# A nanobody against a UPF0033 domain-containing protein

The target, a UPF0033 domain-containing protein from Alphaproteobacteria: MSEETLDCIGLLCPLPVLRARKRLLALPAGTILAVQASDPMAAIDLPHFCAEAGHDFLGELQGAGFTTYRIRRNAT

The starting nanobody, numbered sequentially rather than by an antibody scheme: EVQLQASGGGLVQAGGSLRLSCAASRSIFDIQYDGWYRQAPGKQRELVASIDDDGFTYYPDSVKGRFAISRDNAENTVYLQMNSLKPEDTAVYYCNTLDDDDDRFWGQGTQVTVSS

Computed backbone of the complex, before any changes:
Amino acid sequence: MSEETLDCIGLLCPLPVLRARKRLLALPAGTILAVQASDPMAAIDLPHFCAEAGHDFLGELQGAGFTTYRIRRNAT
Amino acid sequence: EVQLQASGGGLVQAGGSLRLSCAASRSIFDIQYDGWYRQAPGKQRELVASIDDDGFTYYPDSVKGRFAISRDNAENTVYLQMNSLKPEDTAVYYCNTLDDDDDRFWGQGTQVTVSS
Repeated sequence: MSEETLDCIGLLCPLPVLRARKRLLALPAGTILAVQASDPMAAIDLPHFCAEAGHDFLGELQGAGFTTYRIRRNAT
Repeated sequence: EVQLQASGGGLVQAGGSLRLSCAASRSIFDIQYDGWYRQAPGKQRELVASIDDDGFTYYPDSVKGRFAISRDNAENTVYLQMNSLKPEDTAVYYCNTLDDDDDRFWGQGTQVTVSS
């Protein structure tokens, strides 16, 4: 099971969601995308997007000045 | 230079509807997204709708199901349909386009006032 990172540090709403959506659609099912974002709205936006799109929101991990959100690409 | 013109605001009773328009003076090529933002007095400007280059729309929970963004490329116009309006939707509404070079183009605001 592969994992890829998407750098959204410094990007403001809605960009982390827009970038994550496009990257996930280009990845194989079951791939984990680690989205790094500093906008506080990402903590609300990314779980919501996952619920609507059917991706698995796996959780968040705080970093230095950003948070990493892990999302598993749903089955196609 | 591209100019955005927002219009369609006004006074409406709670539960009512308004349709905002944002016309560009000419086409903006290679966009990341078009968006609508609002700002109430004493609050920060917040996104209420976006539509990206693929046509994917995004809304925060506060307006989801009530607001709908759309784009007419032939008319260089982005719309915001606002339904089931509430007094807390009262704000100045602004349209914005972000292109692939990270240049932002803002429209002048249009006032929306929702009375109870």

All structures and outcomes here are model predictions, and none comes from an experiment.

## The binder's aromatic residues and their neighbours

What consequence do p.Tyr58Ser and p.Arg104Tyr together have for predicted binding? It becomes far weaker than that of the starting design. The binder's Tyr58, in CDR2, rests against the target's Pro14, Val17 and Asp45 and hydrogen-bonds to Asp45, while Arg104, in CDR3, only grazes the target's Leu15. The variant has no reliable bound structure. Serine is too small to cover the same surface as a ring, which may matter, but either change could be responsible.

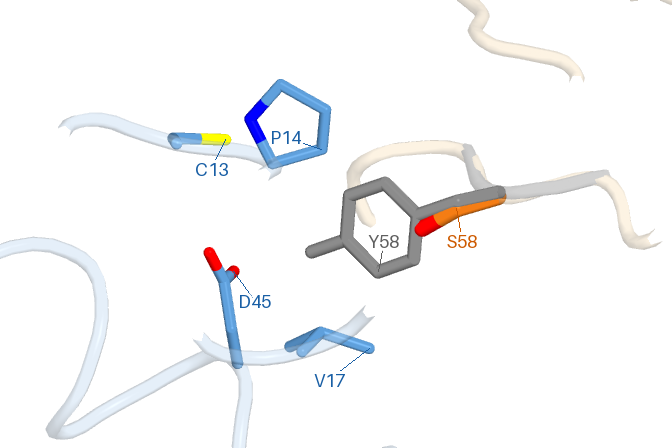
The change p.Tyr58Ser, overlaid on the earlier design's pose near the target's Pro14, Val17 and Asp45, with the old side chain gray, the new one orange and target residues blue. Each close-up shows one of several predicted models, with close polar atoms joined by dashes; some don't hold up in repeat predictions, and the text doesn't count them.

What is the computed binding outcome of p.Tyr33Trp with p.Phe56Trp? A large reduction. The binder's Tyr33, in CDR1, lies against the target's Pro14, Leu15 and Leu18, and Phe56, in CDR2, against Leu18, Arg21 and Phe49. With two tryptophans, the model cannot place the binder with confidence. Both sites stay aromatic, so the extra bulk may be the difficulty, at one site or both.

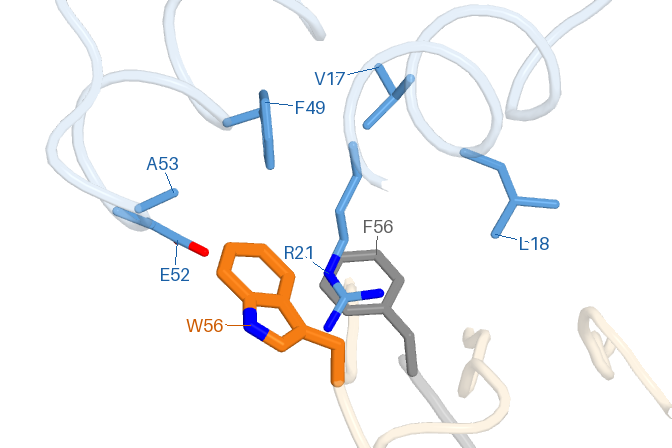
The change p.Phe56Trp beside the target's Leu18, Arg21 and Phe49.

Is the p.Arg104Lys variant predicted to bind less well than the best design so far? Yes, much weaker binding is predicted. The binder's Arg104 has only a glancing contact with the target's Leu15, and lysine keeps the positive charge, yet no dependable complex emerges. The contacts do not explain this. The result also means that the earlier loss with p.Tyr58Ser and p.Arg104Tyr cannot simply be assigned to position 58.

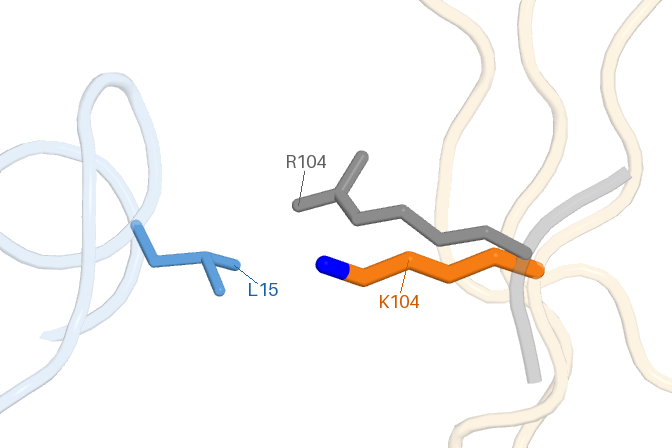
The change p.Arg104Lys near the target's Leu15.

Would p.Asp54Ala with p.Tyr58Gly likely compromise the binder's hold on the target? Yes, the predicted hold is far weaker. The binder's Asp54, in CDR2, forms a salt bridge with the target's Arg21, which alanine cannot do. Glycine leaves no side chain where Tyr58 meets the target's Pro14, Val17 and Asp45, and it makes the backbone more flexible. The binding position becomes uncertain, and the two effects cannot be separated.

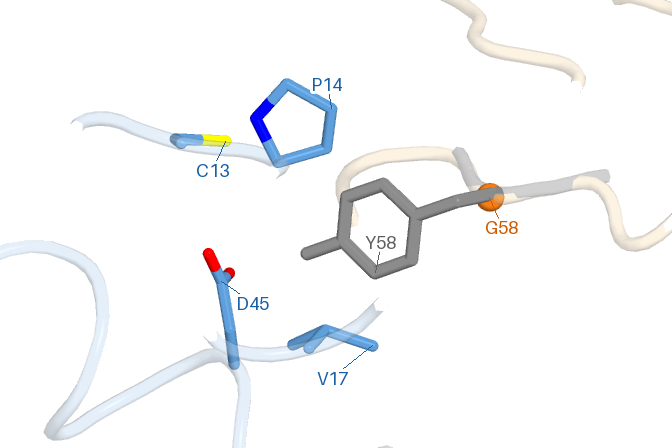
The change p.Tyr58Gly, overlaid on the earlier design's pose near the target's Pro14, Val17 and Asp45.

What do p.Phe56Trp and p.Leu98Ile do to modelled binding? It becomes much weaker, with no convincing docked arrangement. Tryptophan must fit where the binder's Phe56 meets the target's Leu18, Arg21 and Phe49. Isoleucine branches closer to the backbone than Leu98, the CDR3 residue that touches the target's Leu15. Both variants with Trp56 fare badly, which suggests limited room there, although each carries a second change.

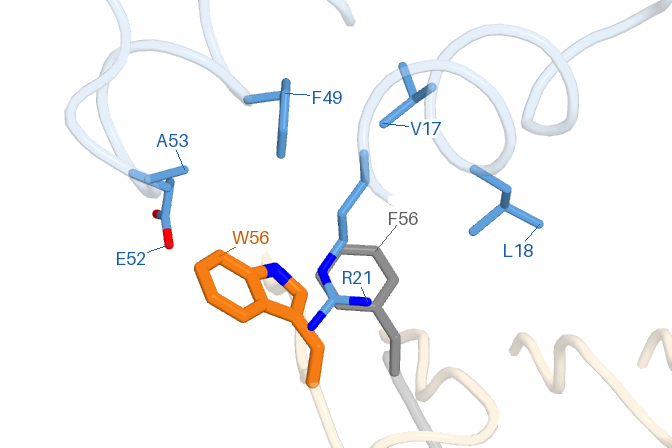
The change p.Phe56Trp among the target's Val17, Leu18, Arg21 and Phe49.

What is the outcome of p.Tyr33Val with p.Asp53Leu? A steep fall in predicted binding. Valine is hydrophobic but probably too short to span the target's Pro14, Leu15 and Leu18 as the binder's Tyr33 does. Leucine cannot keep the salt bridge from Asp53, in CDR2, to the target's Lys22. The model finds no trustworthy placement, and either loss could account for that.

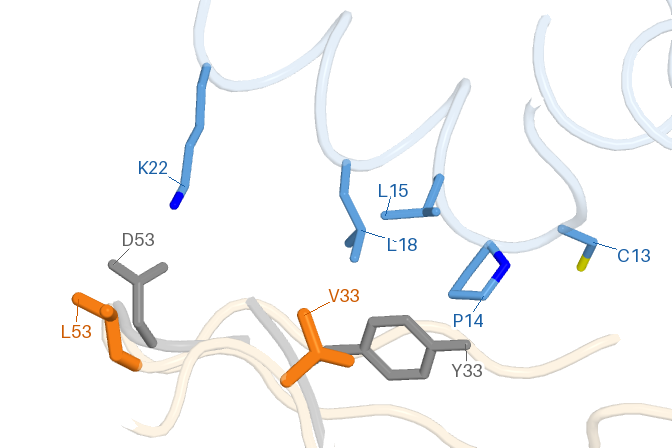
The changes p.Tyr33Val and p.Asp53Leu, overlaid on the earlier design's pose near the target's Pro14, Leu15, Leu18 and Lys22.

Is a variant with p.Asp52Gly and p.Phe56Leu expected to bind less well than the best design so far? Yes, far weaker binding is expected. The binder's Asp52, in CDR2, touches the target's Leu18 and pairs with Arg21, and Phe56 lies against those same residues and Phe49. Glycine removes the charge and leucine removes the flat ring, so both changes plausibly take support from one patch of helix. The resulting complex is too uncertain to show new contacts.

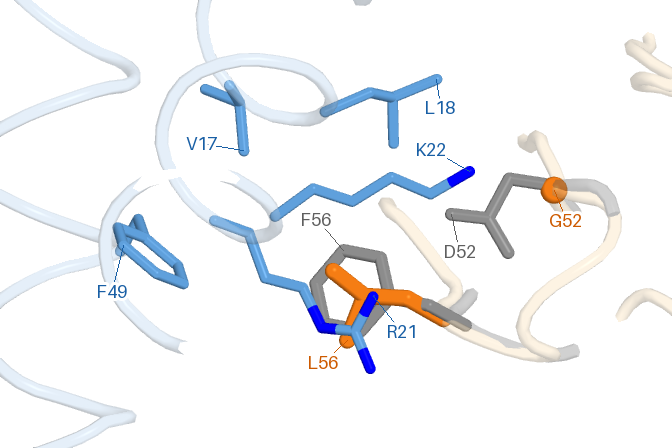
The changes p.Asp52Gly and p.Phe56Leu, overlaid on the earlier design's pose near the target's Leu18, Arg21 and Phe49.

Would p.Tyr33Leu with p.Asp54Glu likely loosen the binder's grip? Yes, the model predicts a much looser grip and settles on no clear binding mode. Leucine offers the target's Pro14, Leu15 and Leu18 a branched surface in place of a ring. Glutamate keeps the charge that the binder's Asp54 presents to the target's Arg21 but adds a carbon to the chain. General chemical character survives at both sites, so shape or length may be the problem. The starting design remains the best so far.

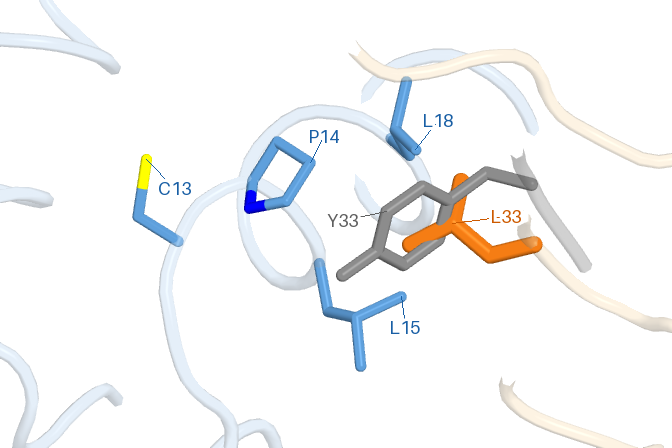
The change p.Tyr33Leu beside the target's Pro14, Leu15 and Leu18.

## The charged contacts

What consequence does p.Gln32Glu have for binding to the target? Computed binding becomes stronger, and the change is carried forward in the new best design so far. The binder's Gln32, in CDR1, hydrogen-bonds to the target's Arg19. Glu32 forms a salt bridge with that arginine and also settles against the target's Leu15. Elsewhere in the binder, Asp102 gains its own salt bridge to Arg19, while Tyr58 loses touch with the target's Pro14. Glutamate is nearly the same shape as glutamine, so it probably adds attraction to the positive arginine without needing more room.

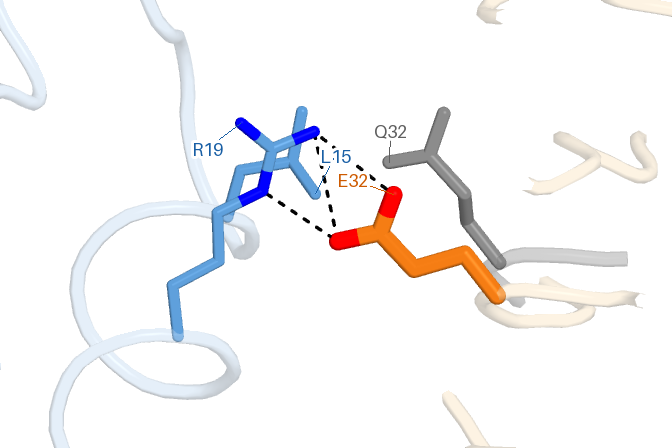
The change p.Gln32Glu with the target's Leu15 and Arg19.

What is the modelled binding outcome of p.Asp52Ile? A large reduction relative to the Glu32 design. The binder's Asp52 pairs with the target's Arg21, and with isoleucine there the model offers no secure pose. A hydrophobic side chain might seem suited to the nearby Leu18 of the target, but it cannot balance the arginine's charge. This single change, like the earlier glycine, points to a need for the acidic group.

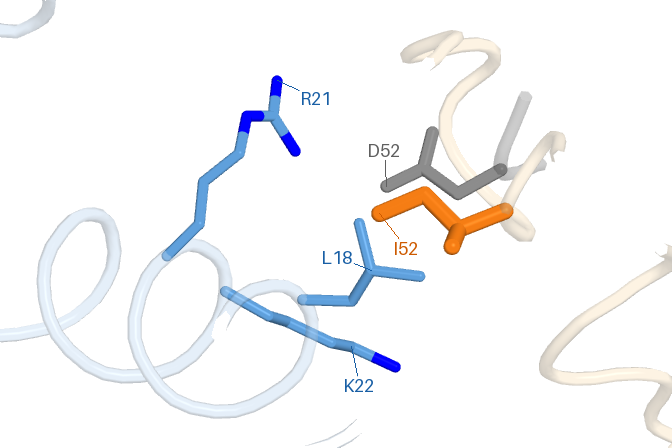
The change p.Asp52Ile near the target's Leu18, Arg21 and Lys22.

Would the p.Asp54Val variant be expected to bind less well than the best design so far? Yes, much poorer binding is predicted. Valine cannot reproduce the salt bridge from the binder's Asp54 to the target's Arg21, and the bound structure becomes unreliable. Asp52 is still present, so one acid beside this arginine appears insufficient. Valine's branched shape may also suit the CDR2 turn poorly.

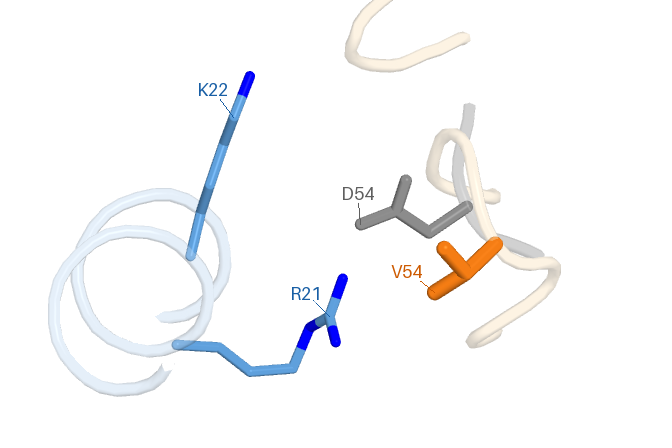
The change p.Asp54Val near the target's Arg21 and Lys22.

Would p.Tyr58Glu likely compromise the hold on the target? Yes, severely, according to the prediction. In the best design so far, the binder's Tyr58 sits against the target's Val17 and Asp45 and hydrogen-bonds to the latter. Glutamate removes the ring and would bring a negative charge near Asp45, and no credible complex results. Serine, glycine and glutamate all lack a ring, which suggests that this broad surface matters, with repulsion a possible extra cost here.

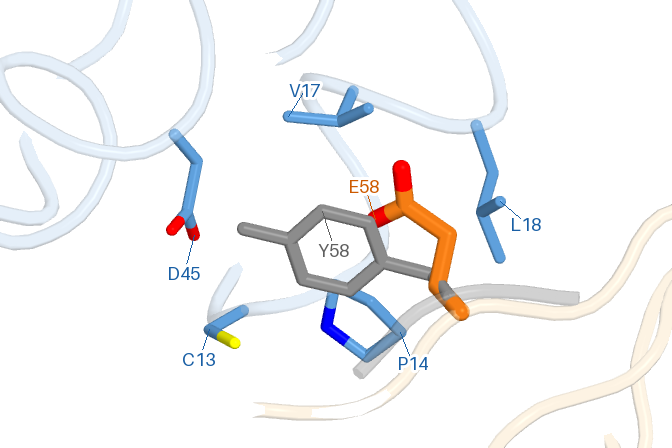
The change p.Tyr58Glu near the target's Pro14, Val17 and Asp45.

How do p.Asp53Glu and p.Asp54Glu together affect predicted binding? It becomes weaker, so neither is kept. Both salt bridges survive: the binder's Glu53 pairs with the target's Lys22 and Glu54 with Arg21, as the aspartates do. The contacts alone therefore do not explain the decline. Longer, more flexible side chains may cost more to hold in place, or may fit the turn less well.

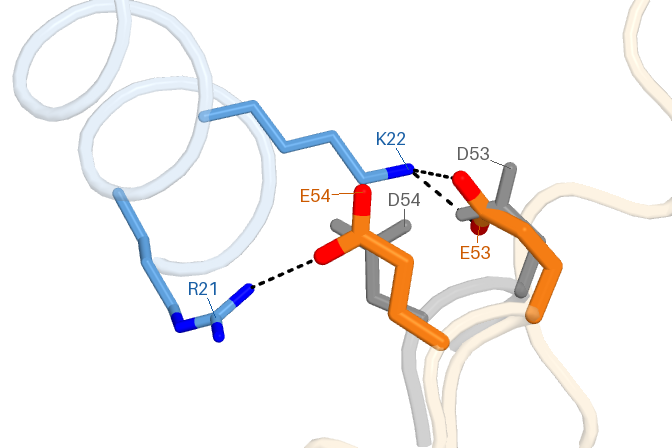
The changes p.Asp53Glu and p.Asp54Glu facing the target's Arg21 and Lys22.

## Around the target's Lys22 and Asp45

What is the outcome of p.Asp99Leu with p.Asp100Tyr? An improvement in computed binding, and both changes join Glu32 in the best design so far. Neither of these CDR3 aspartates has a lasting contact with the target, and Leu99 has none either. Tyr100, however, reaches the target's Lys22 and hydrogen-bonds to it. That bond is a plausible source of the gain, but removing two charges from a very acidic loop could also help, and neither change is tested alone.

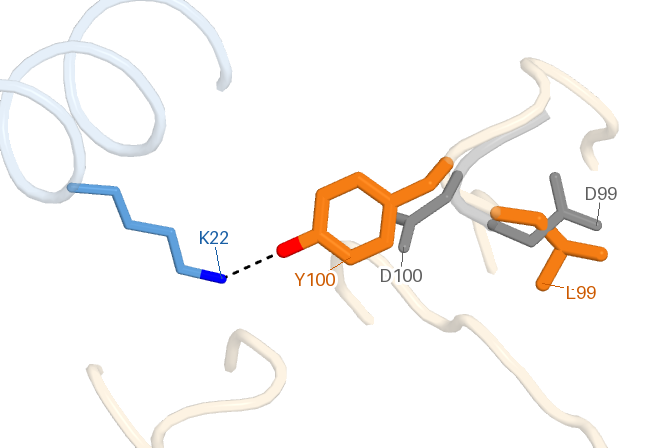
The changes p.Asp99Leu and p.Asp100Tyr, shown with the target's Lys22.

Is a variant with p.Phe29Asp and p.Tyr58Phe predicted to bind less well than the best design so far? No, better binding is expected, and both changes are carried forward. The binder's position 29, in CDR1, makes no persistent target contact before or after. In the preceding design, Tyr58 touches and hydrogen-bonds to the target's Asp45. Phe58 gives up that bond but lies against Pro14, Val17 and Asp45. The hydroxyl thus appears dispensable as long as the ring remains. Better packing may explain the gain, though an indirect contribution from Asp29 cannot be excluded.

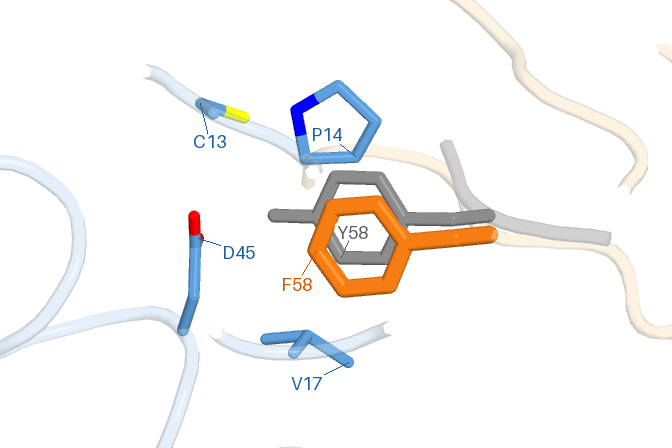
The change p.Tyr58Phe against the target's Pro14, Val17 and Asp45.

Would p.Asp52Tyr likely compromise the binder's hold? Yes, the modelled hold is far weaker, and the change is dropped. The binder's Asp52 touches the target's Leu18 and forms a salt bridge with Arg21, whereas Tyr52 lies against Leu18 and Lys22 without that bridge. Three other contacts also disappear: the binder's Phe56 leaves the target's Phe49, Phe58 leaves Asp45, and Tyr100 loses its hydrogen bond to Lys22. As with glycine and isoleucine, the missing charge is a likely cause, and the bulky ring may also displace its neighbours.

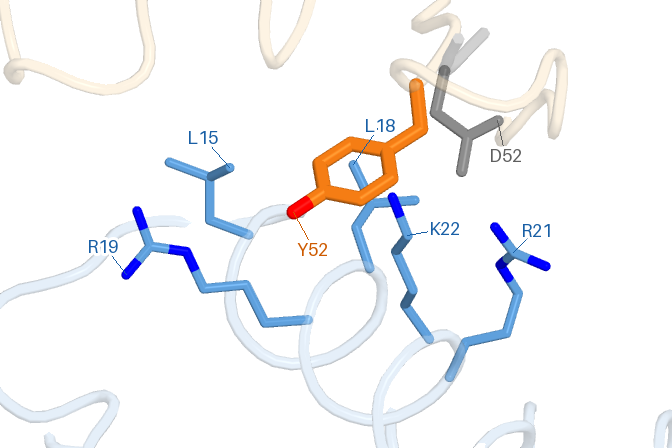
The change p.Asp52Tyr near the target's Leu18, Arg21 and Lys22.

## What this target wants from a binder

The best design overall carries p.Phe29Asp, p.Gln32Glu, p.Tyr58Phe, p.Asp99Leu and p.Asp100Tyr. It is predicted to bind far better than the starting design, and its interface is modelled with confidence.

Its sequence is: EVQLQASGGGLVQAGGSLRLSCAASRSIDDIEYDGWYRQAPGKQRELVASIDDDGFTFYPDSVKGRFAISRDNAENTVYLQMNSLKPEDTAVYYCNTLLYDDDRFWGQGTQVTVSS

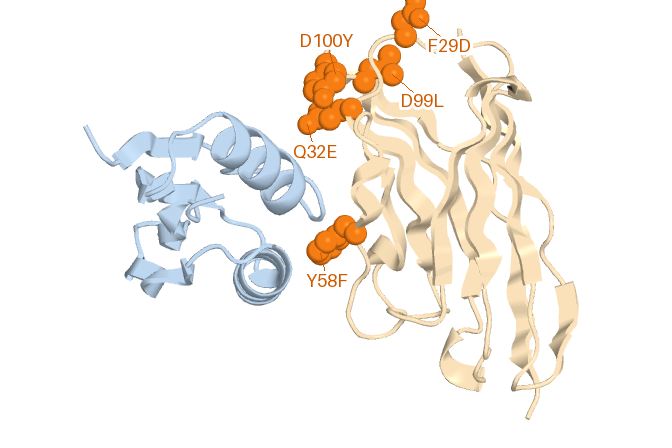
The whole final complex, with the target pale blue, the binder pale orange and the side chains that differ from the start as orange spheres.

The predictions favor acidic side chains facing the target's basic helix: binder Glu32 at Arg19, Asp52 and Asp54 at Arg21, and Asp53 at Lys22, where Tyr100 adds a hydrogen bond. Length seems to count as well as charge, since aspartates at 53 and 54 do better than a pair of glutamates.

They also favor single aromatic rings over the target's hydrophobic surface: binder Tyr33 on Pro14, Leu15 and Leu18, Phe56 on Leu18, Arg21 and Phe49, and Phe58 on Pro14, Val17 and Asp45. The binder's Leu98 adds packing against Leu15. Its Leu47 and Ser50 meet the target's Pro14, with Leu47 also touching Cys13, while Asp61 and Lys64 pair with the target's His48 and Glu52. These last four binder positions are never varied, so their preferences are unknown.

The predictions weigh most clearly against uncharged replacements for the binder's Asp52 or Asp54 and against an acid at 58. They also disfavor replacing Arg104, for reasons the contacts leave unclear. Tryptophan or aliphatic residues at 33 and 56, and very small residues at 58, look unfavorable too, though that evidence comes only from paired changes.